Biochemist: A tyrosine stands among the strands of our target, an organic solvent tolerance-like N-terminal domain-containing protein from Enterobacterales.

The target sequence is: MKSWLLPLLLLAPLCSQAASTPKEIKARFSQFKVGDKTICLDDVTYANNSKMKVIENGFVVSKRKNVLVYQSNSLFLLGNDVTVNIKAVIESKAGKTGFSNQFKQAMIRVDGMDDPTRASEKAKIIQSFEEVISDKNNETPYSSVALTDKGYIITQMESHSTTISECYVTPYKKVETRQ

The starting 66-residue minibinder is: SFVLNILKNLSAEVIAAVKGNQYGKDETRKALNRLYERFSKSDDEDSKFFLEMIKSALEAIEIAEQ

Modelled complex:
């Protein structure tokens, strides 16, 4: 019984890494500087048990009060060597309940689907990502975010998918406590 | 970044195209290495761009394993 209860009790309240408050999350957001990088490893599991891995790289290009603009380069691994690569400029704004995200520029590249018999499938994939990129209701709730010593984790459970995004913030030089 | 999650609203068409069955960091590294070998045989600019993305992804996995 001990180990099961320990993670639940220690991680839920002020497990400072797992149960972060909106104020703490906004404070960490305010610490981003131009030139900072993020790397995220995303595990997506769909209701049919298929799995997609995504690697996201971000580079902060400007920062204001509650607004971060960054360059994003994301690689989606769909399986069978099919990939989607998205390069974008993203504006993220810290709001009351979460971060709102808006794509300012985006380019989509699909690889591994060049067989002409797959042209319709490829076009539908591109269209799906274009719709996500155009979605003006793209919010990451603070309740989905857990701060870690190297960055943060985002967990989103939807009706047909579960996403765990494990993110690391650079300059990746571990800022050891000087104690 | 804290804030980007572009994954939550992918359509049924993307879901149907997803053919992965299990992606741990080792399987992800293997898939990336296969992609690297495939694109390294070409010398065009599109292949060079994609190889840089693959290298960045492999670096992210190494950081995650620390």

Structural biologist: That is target Y46, which touches binder I15. Every structure and binding effect I describe is computed, not measured. Each design is compared with the parent sequence, the best so far.

Biochemist: What does K8→L + I61→E do to the binder?

Structural biologist: It is predicted to bind more weakly. In helix 1, position 8 leaves target E158 for the hydrophobic F76 and V132. In helix 4, E61 packs against target L41 and forms a salt bridge with K53. These plausible contacts don't explain the decline.

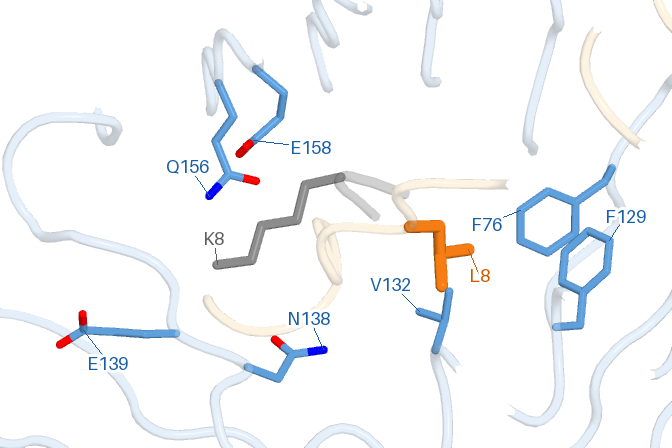
K8→L, with the old side chain gray, the new one orange, and target residues including F76, V132 and E158 blue. Here and below, any dashes link polar atoms that lie close in one sampled model; the discussion ignores those that don't recur across predictions.

Biochemist: And G20→S + L32→Y?

Structural biologist: Weaker binding is predicted. Y32 in helix 3 gains contact with target I55 and L77, but loop residue 20 loses its backbone hydrogen bond to target L78. Glycine may suit that loop better, though neither mutation is isolated.

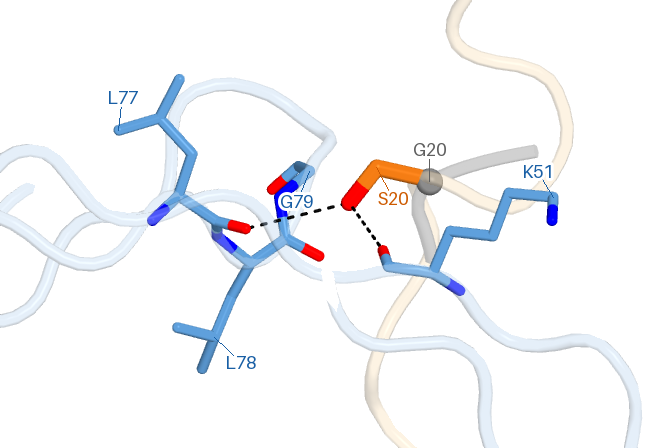
G20→S beside target K51, L77 and L78.

Biochemist: What about M53→L?

Structural biologist: Predicted binding is about the same, so the parent sequence stays. This helix 4 residue keeps target N73 and L75 while exchanging S74 for N85.

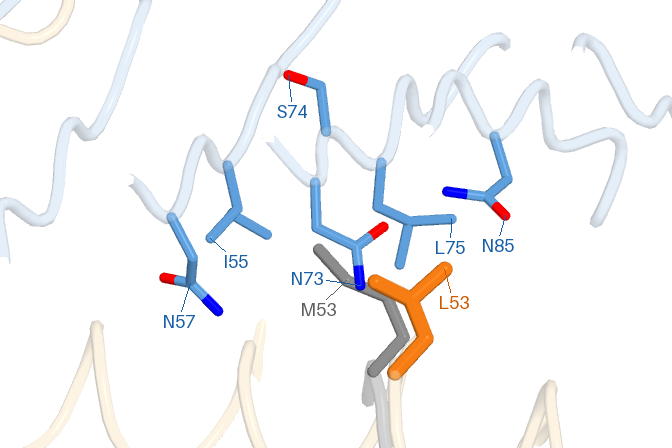
M53→L with target N73, S74, L75 and N85.

Biochemist: How does K8→E + F50→K fare?

Structural biologist: This design is predicted to bind more tightly and becomes the parent sequence. K8 rested against target E158; E8 also hydrogen-bonds to target S161 and the H160 backbone, despite the nearby negative charge. In helix 4, position 50 trades packing against target N85 for a salt bridge with D111, although positive R109 is close. Either mutation could be responsible.

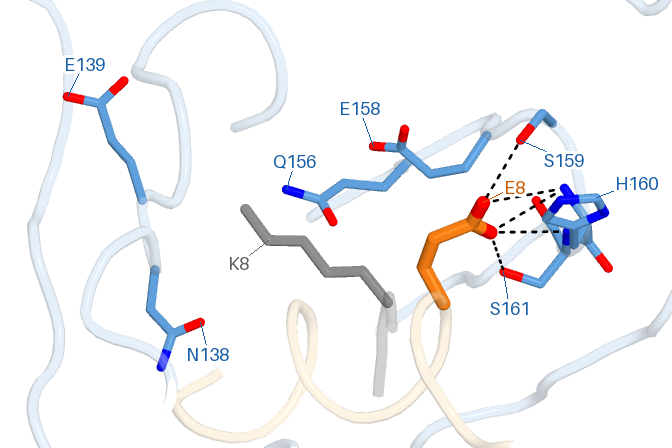
K8→E near target E158, H160 and S161.

Biochemist: From there, L4→M + K19→Y?

Structural biologist: The pair is predicted to bind more weakly. In helix 1, M4 keeps target I154, Q156 and T163 but loses S165. Loop residue Y19 retains its backbone bond to target L78 and adds contact with G79. The two effects can't be separated.

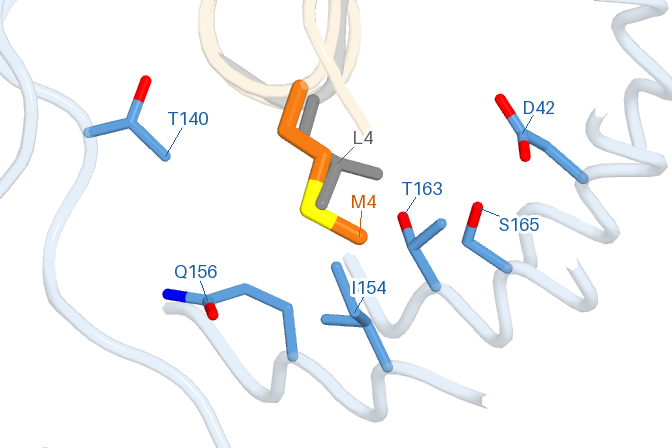
L4→M with target I154, Q156, T163 and S165.

Biochemist: What happens with S56→E?

Structural biologist: Expected binding hardly changes, and serine stays. In helix 4, a hydrogen bond to target N57 gives way to packing there and a salt bridge with K37, perhaps an even trade.

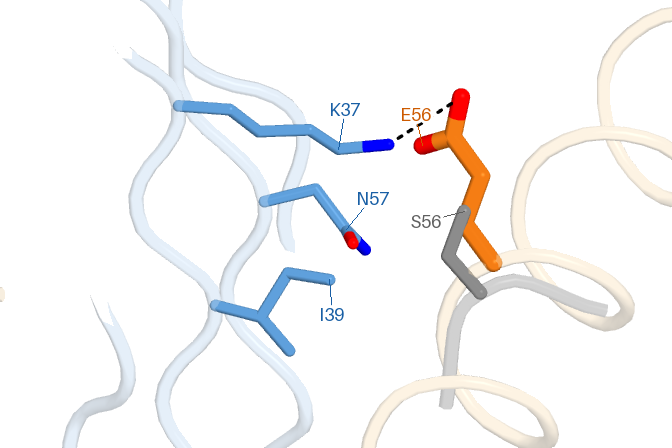
S56→E near target K37, I39 and N57.

Biochemist: And A60→V?

Structural biologist: It is predicted to bind about equally well, so it isn't kept. Alanine in helix 4 touches target I39; valine also reaches L41 and Y168, without evident benefit.

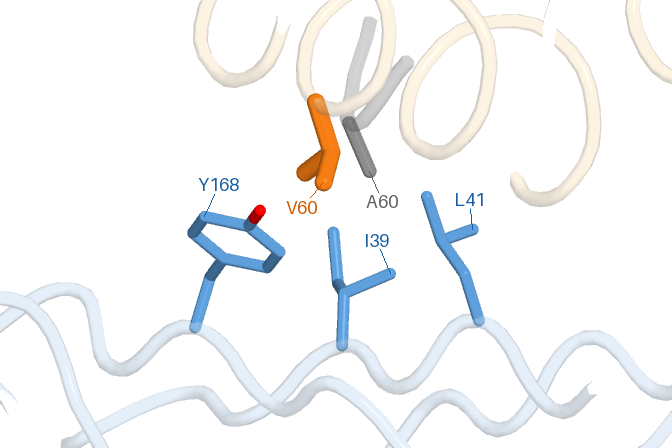
A60→V with target I39, L41 and Y168.

Biochemist: What about A57→V, a helical turn away?

Structural biologist: That design is predicted to bind more weakly. Valine keeps target I55 and adds I39. Its branched side chain may fit poorly or strain the helix.

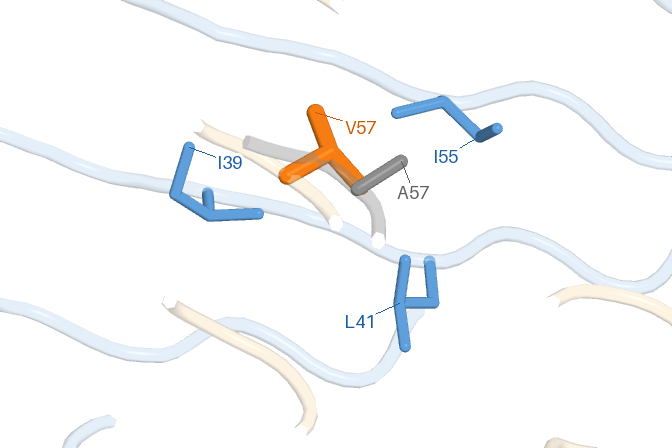
A57→V beside target I39, L41 and I55.

Biochemist: How about V18→W, in the loop after helix 2?

Structural biologist: Predicted binding is far weaker. Valine lies against target S50, K51 and M52, whereas tryptophan meets L78. Backbone bonds from binder K19 and G20 to target L78 and K51 disappear, suggesting that the bulky ring displaces the loop.

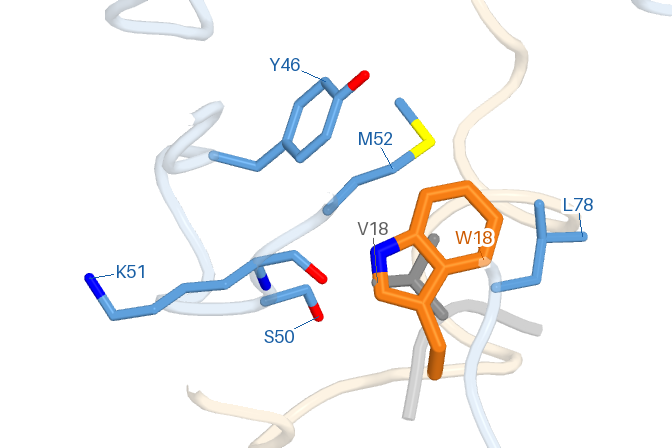
V18→W with target S50, K51, M52 and L78.

Biochemist: And V18→T?

Structural biologist: It is predicted to bind more weakly. Threonine keeps only target M52. It resembles valine in size but is polar, so this position probably needs both compactness and hydrophobicity.

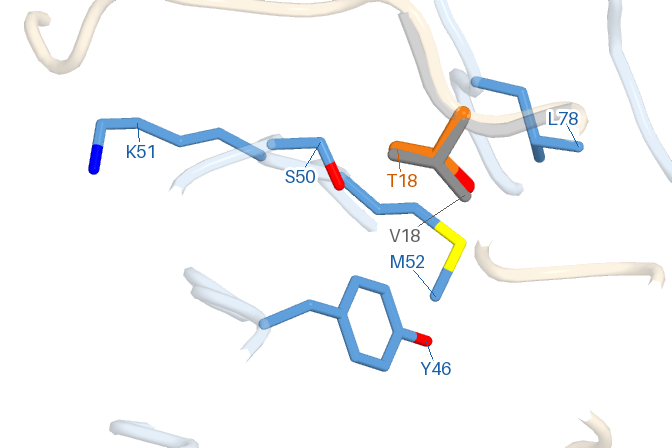
V18→T near target S50, K51 and M52.

Biochemist: What does I63→L do?

Structural biologist: The prediction is essentially unchanged, and isoleucine stays. Leucine gives up target Y168 and only grazes K150, suggesting that this contact near the end of helix 4 matters little.

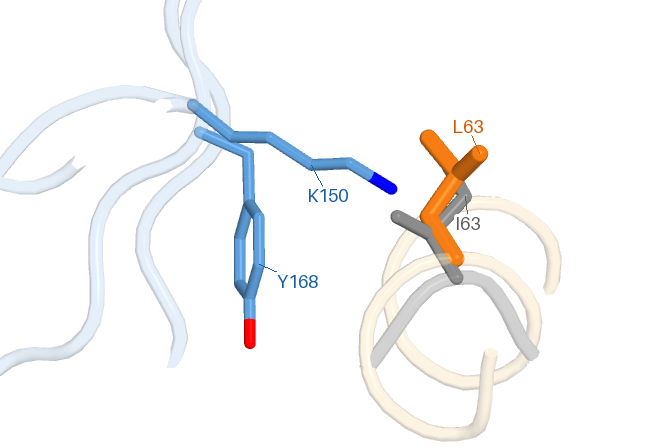
I63→L with target K150 and Y168.

Biochemist: What about M53→L on the current parent sequence?

Structural biologist: Here it is predicted to bind far more tightly, and it is carried forward. Leucine keeps target N73 and S74, leaves L75, and gains I55, E56 and N57. Binder S1 also forms new backbone bonds to target E56 and N101. The same mutation was neutral before K8→E + F50→K, so its value apparently depends on that background, perhaps through how helix 4 sits on the strands.

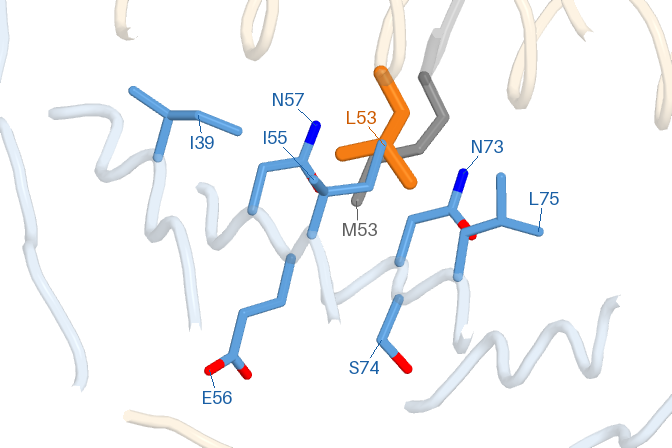
M53→L among target I55, E56, N57, N73 and S74.

Biochemist: And K25→I, in helix 3?

Structural biologist: This design is predicted to bind far more weakly. Lysine forms a salt bridge with target E166, while isoleucine finds no lasting partner. Losing that charge pair is the likely cause.

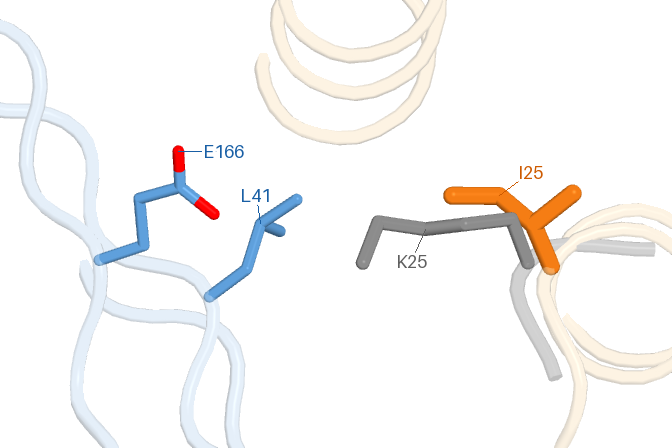
K25→I with target L41 and E166.

Biochemist: How does I15→F fare, in helix 2?

Structural biologist: Binding is expected to weaken. Both side chains touch target Y46, but distant binder S1 loses hydrogen bonds to target E56, N101 and Y152. The larger ring may shift the binder's seating.

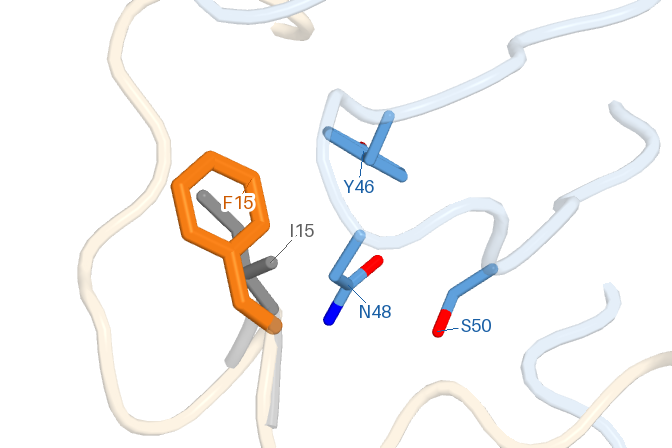
I15→F beside target Y46, N48 and S50.

Biochemist: And I15→S?

Structural biologist: It too is predicted to bind more weakly. Serine still touches target Y46 but offers little nonpolar surface. Together, these designs suggest that the tyrosine suits a medium-sized aliphatic partner.

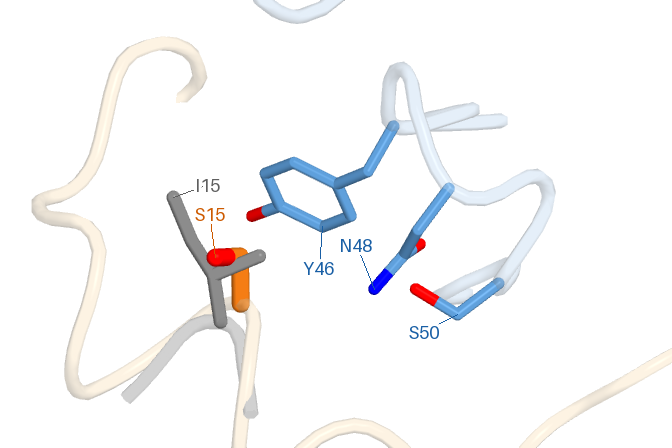
I15→S beside target Y46, N48 and S50.

Biochemist: What happens with E8→R + A17→F?

Structural biologist: Predicted binding weakens. R8 makes a salt bridge with target E158 but loses glutamate's hydrogen bonds to S159, H160 and S161. In helix 2, A17 only brushed the target, while F17 packs against target L78, V82, M113, E121 and I125. The lost bonds may outweigh these gains, though neither mutation is tested alone.

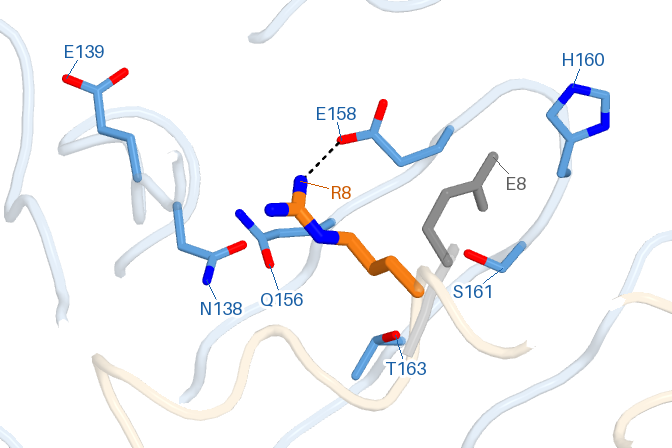
E8→R near target E158, H160 and S161.

Biochemist: And E8→R + K19→E?

Structural biologist: This pair is also predicted to bind more weakly. R8 leaves the target loop and hydrogen-bonds to target Q156. E19 keeps its backbone bond to target L78, loses G79 and adds a hydrogen bond to N80. Both arginine designs lose E8's bonds, which is suggestive, but each carries another mutation.

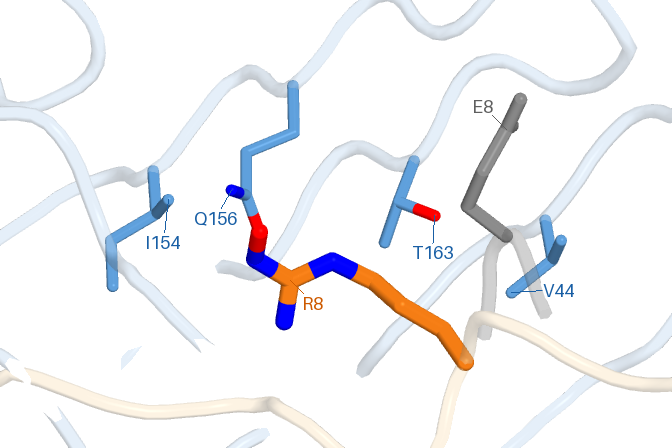
E8→R, with the old binder laid onto the new pose, near target I154, Q156 and T163.

Biochemist: Which design is best overall?

Structural biologist: K8→E + F50→K + M53→L is predicted to bind far more tightly than the start, with a confidently modelled interface.

Its sequence is: SFVLNILENLSAEVIAAVKGNQYGKDETRKALNRLYERFSKSDDEDSKFKLELIKSALEAIEIAEQ

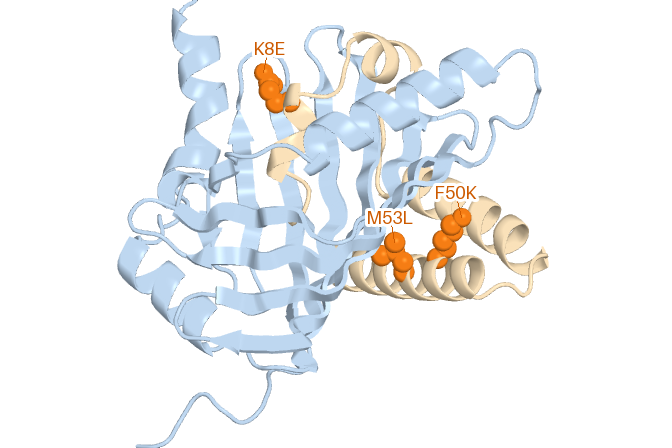
The final complex, with the target pale blue, the binder pale orange and the mutated side chains as orange spheres.

Biochemist: So what does this target want from a binder?

Structural biologist: The predictions favor well-fitted aliphatic side chains: V18 against target S50 through M52, I15 against target Y46, and, in this background, L53 between target I55 and N73, with a small alanine at binder position 57. Binder I6 and L7 cover target F76, although no mutation tests them.

Among polar contacts, they favor K25 paired with target E166, and a binder loop at 19 and 20 whose backbone bonds to target L78 and K51. E8, accepting hydrogen bonds from target S159 through S161, and K50, paired with target D111, are supported jointly.

They argue against bulky aromatic or small polar residues at binder positions 15 and 18, valine at 57, and removing the charge at 25. Extra contacts alone do not reliably improve predicted binding, especially when existing hydrogen bonds are lost.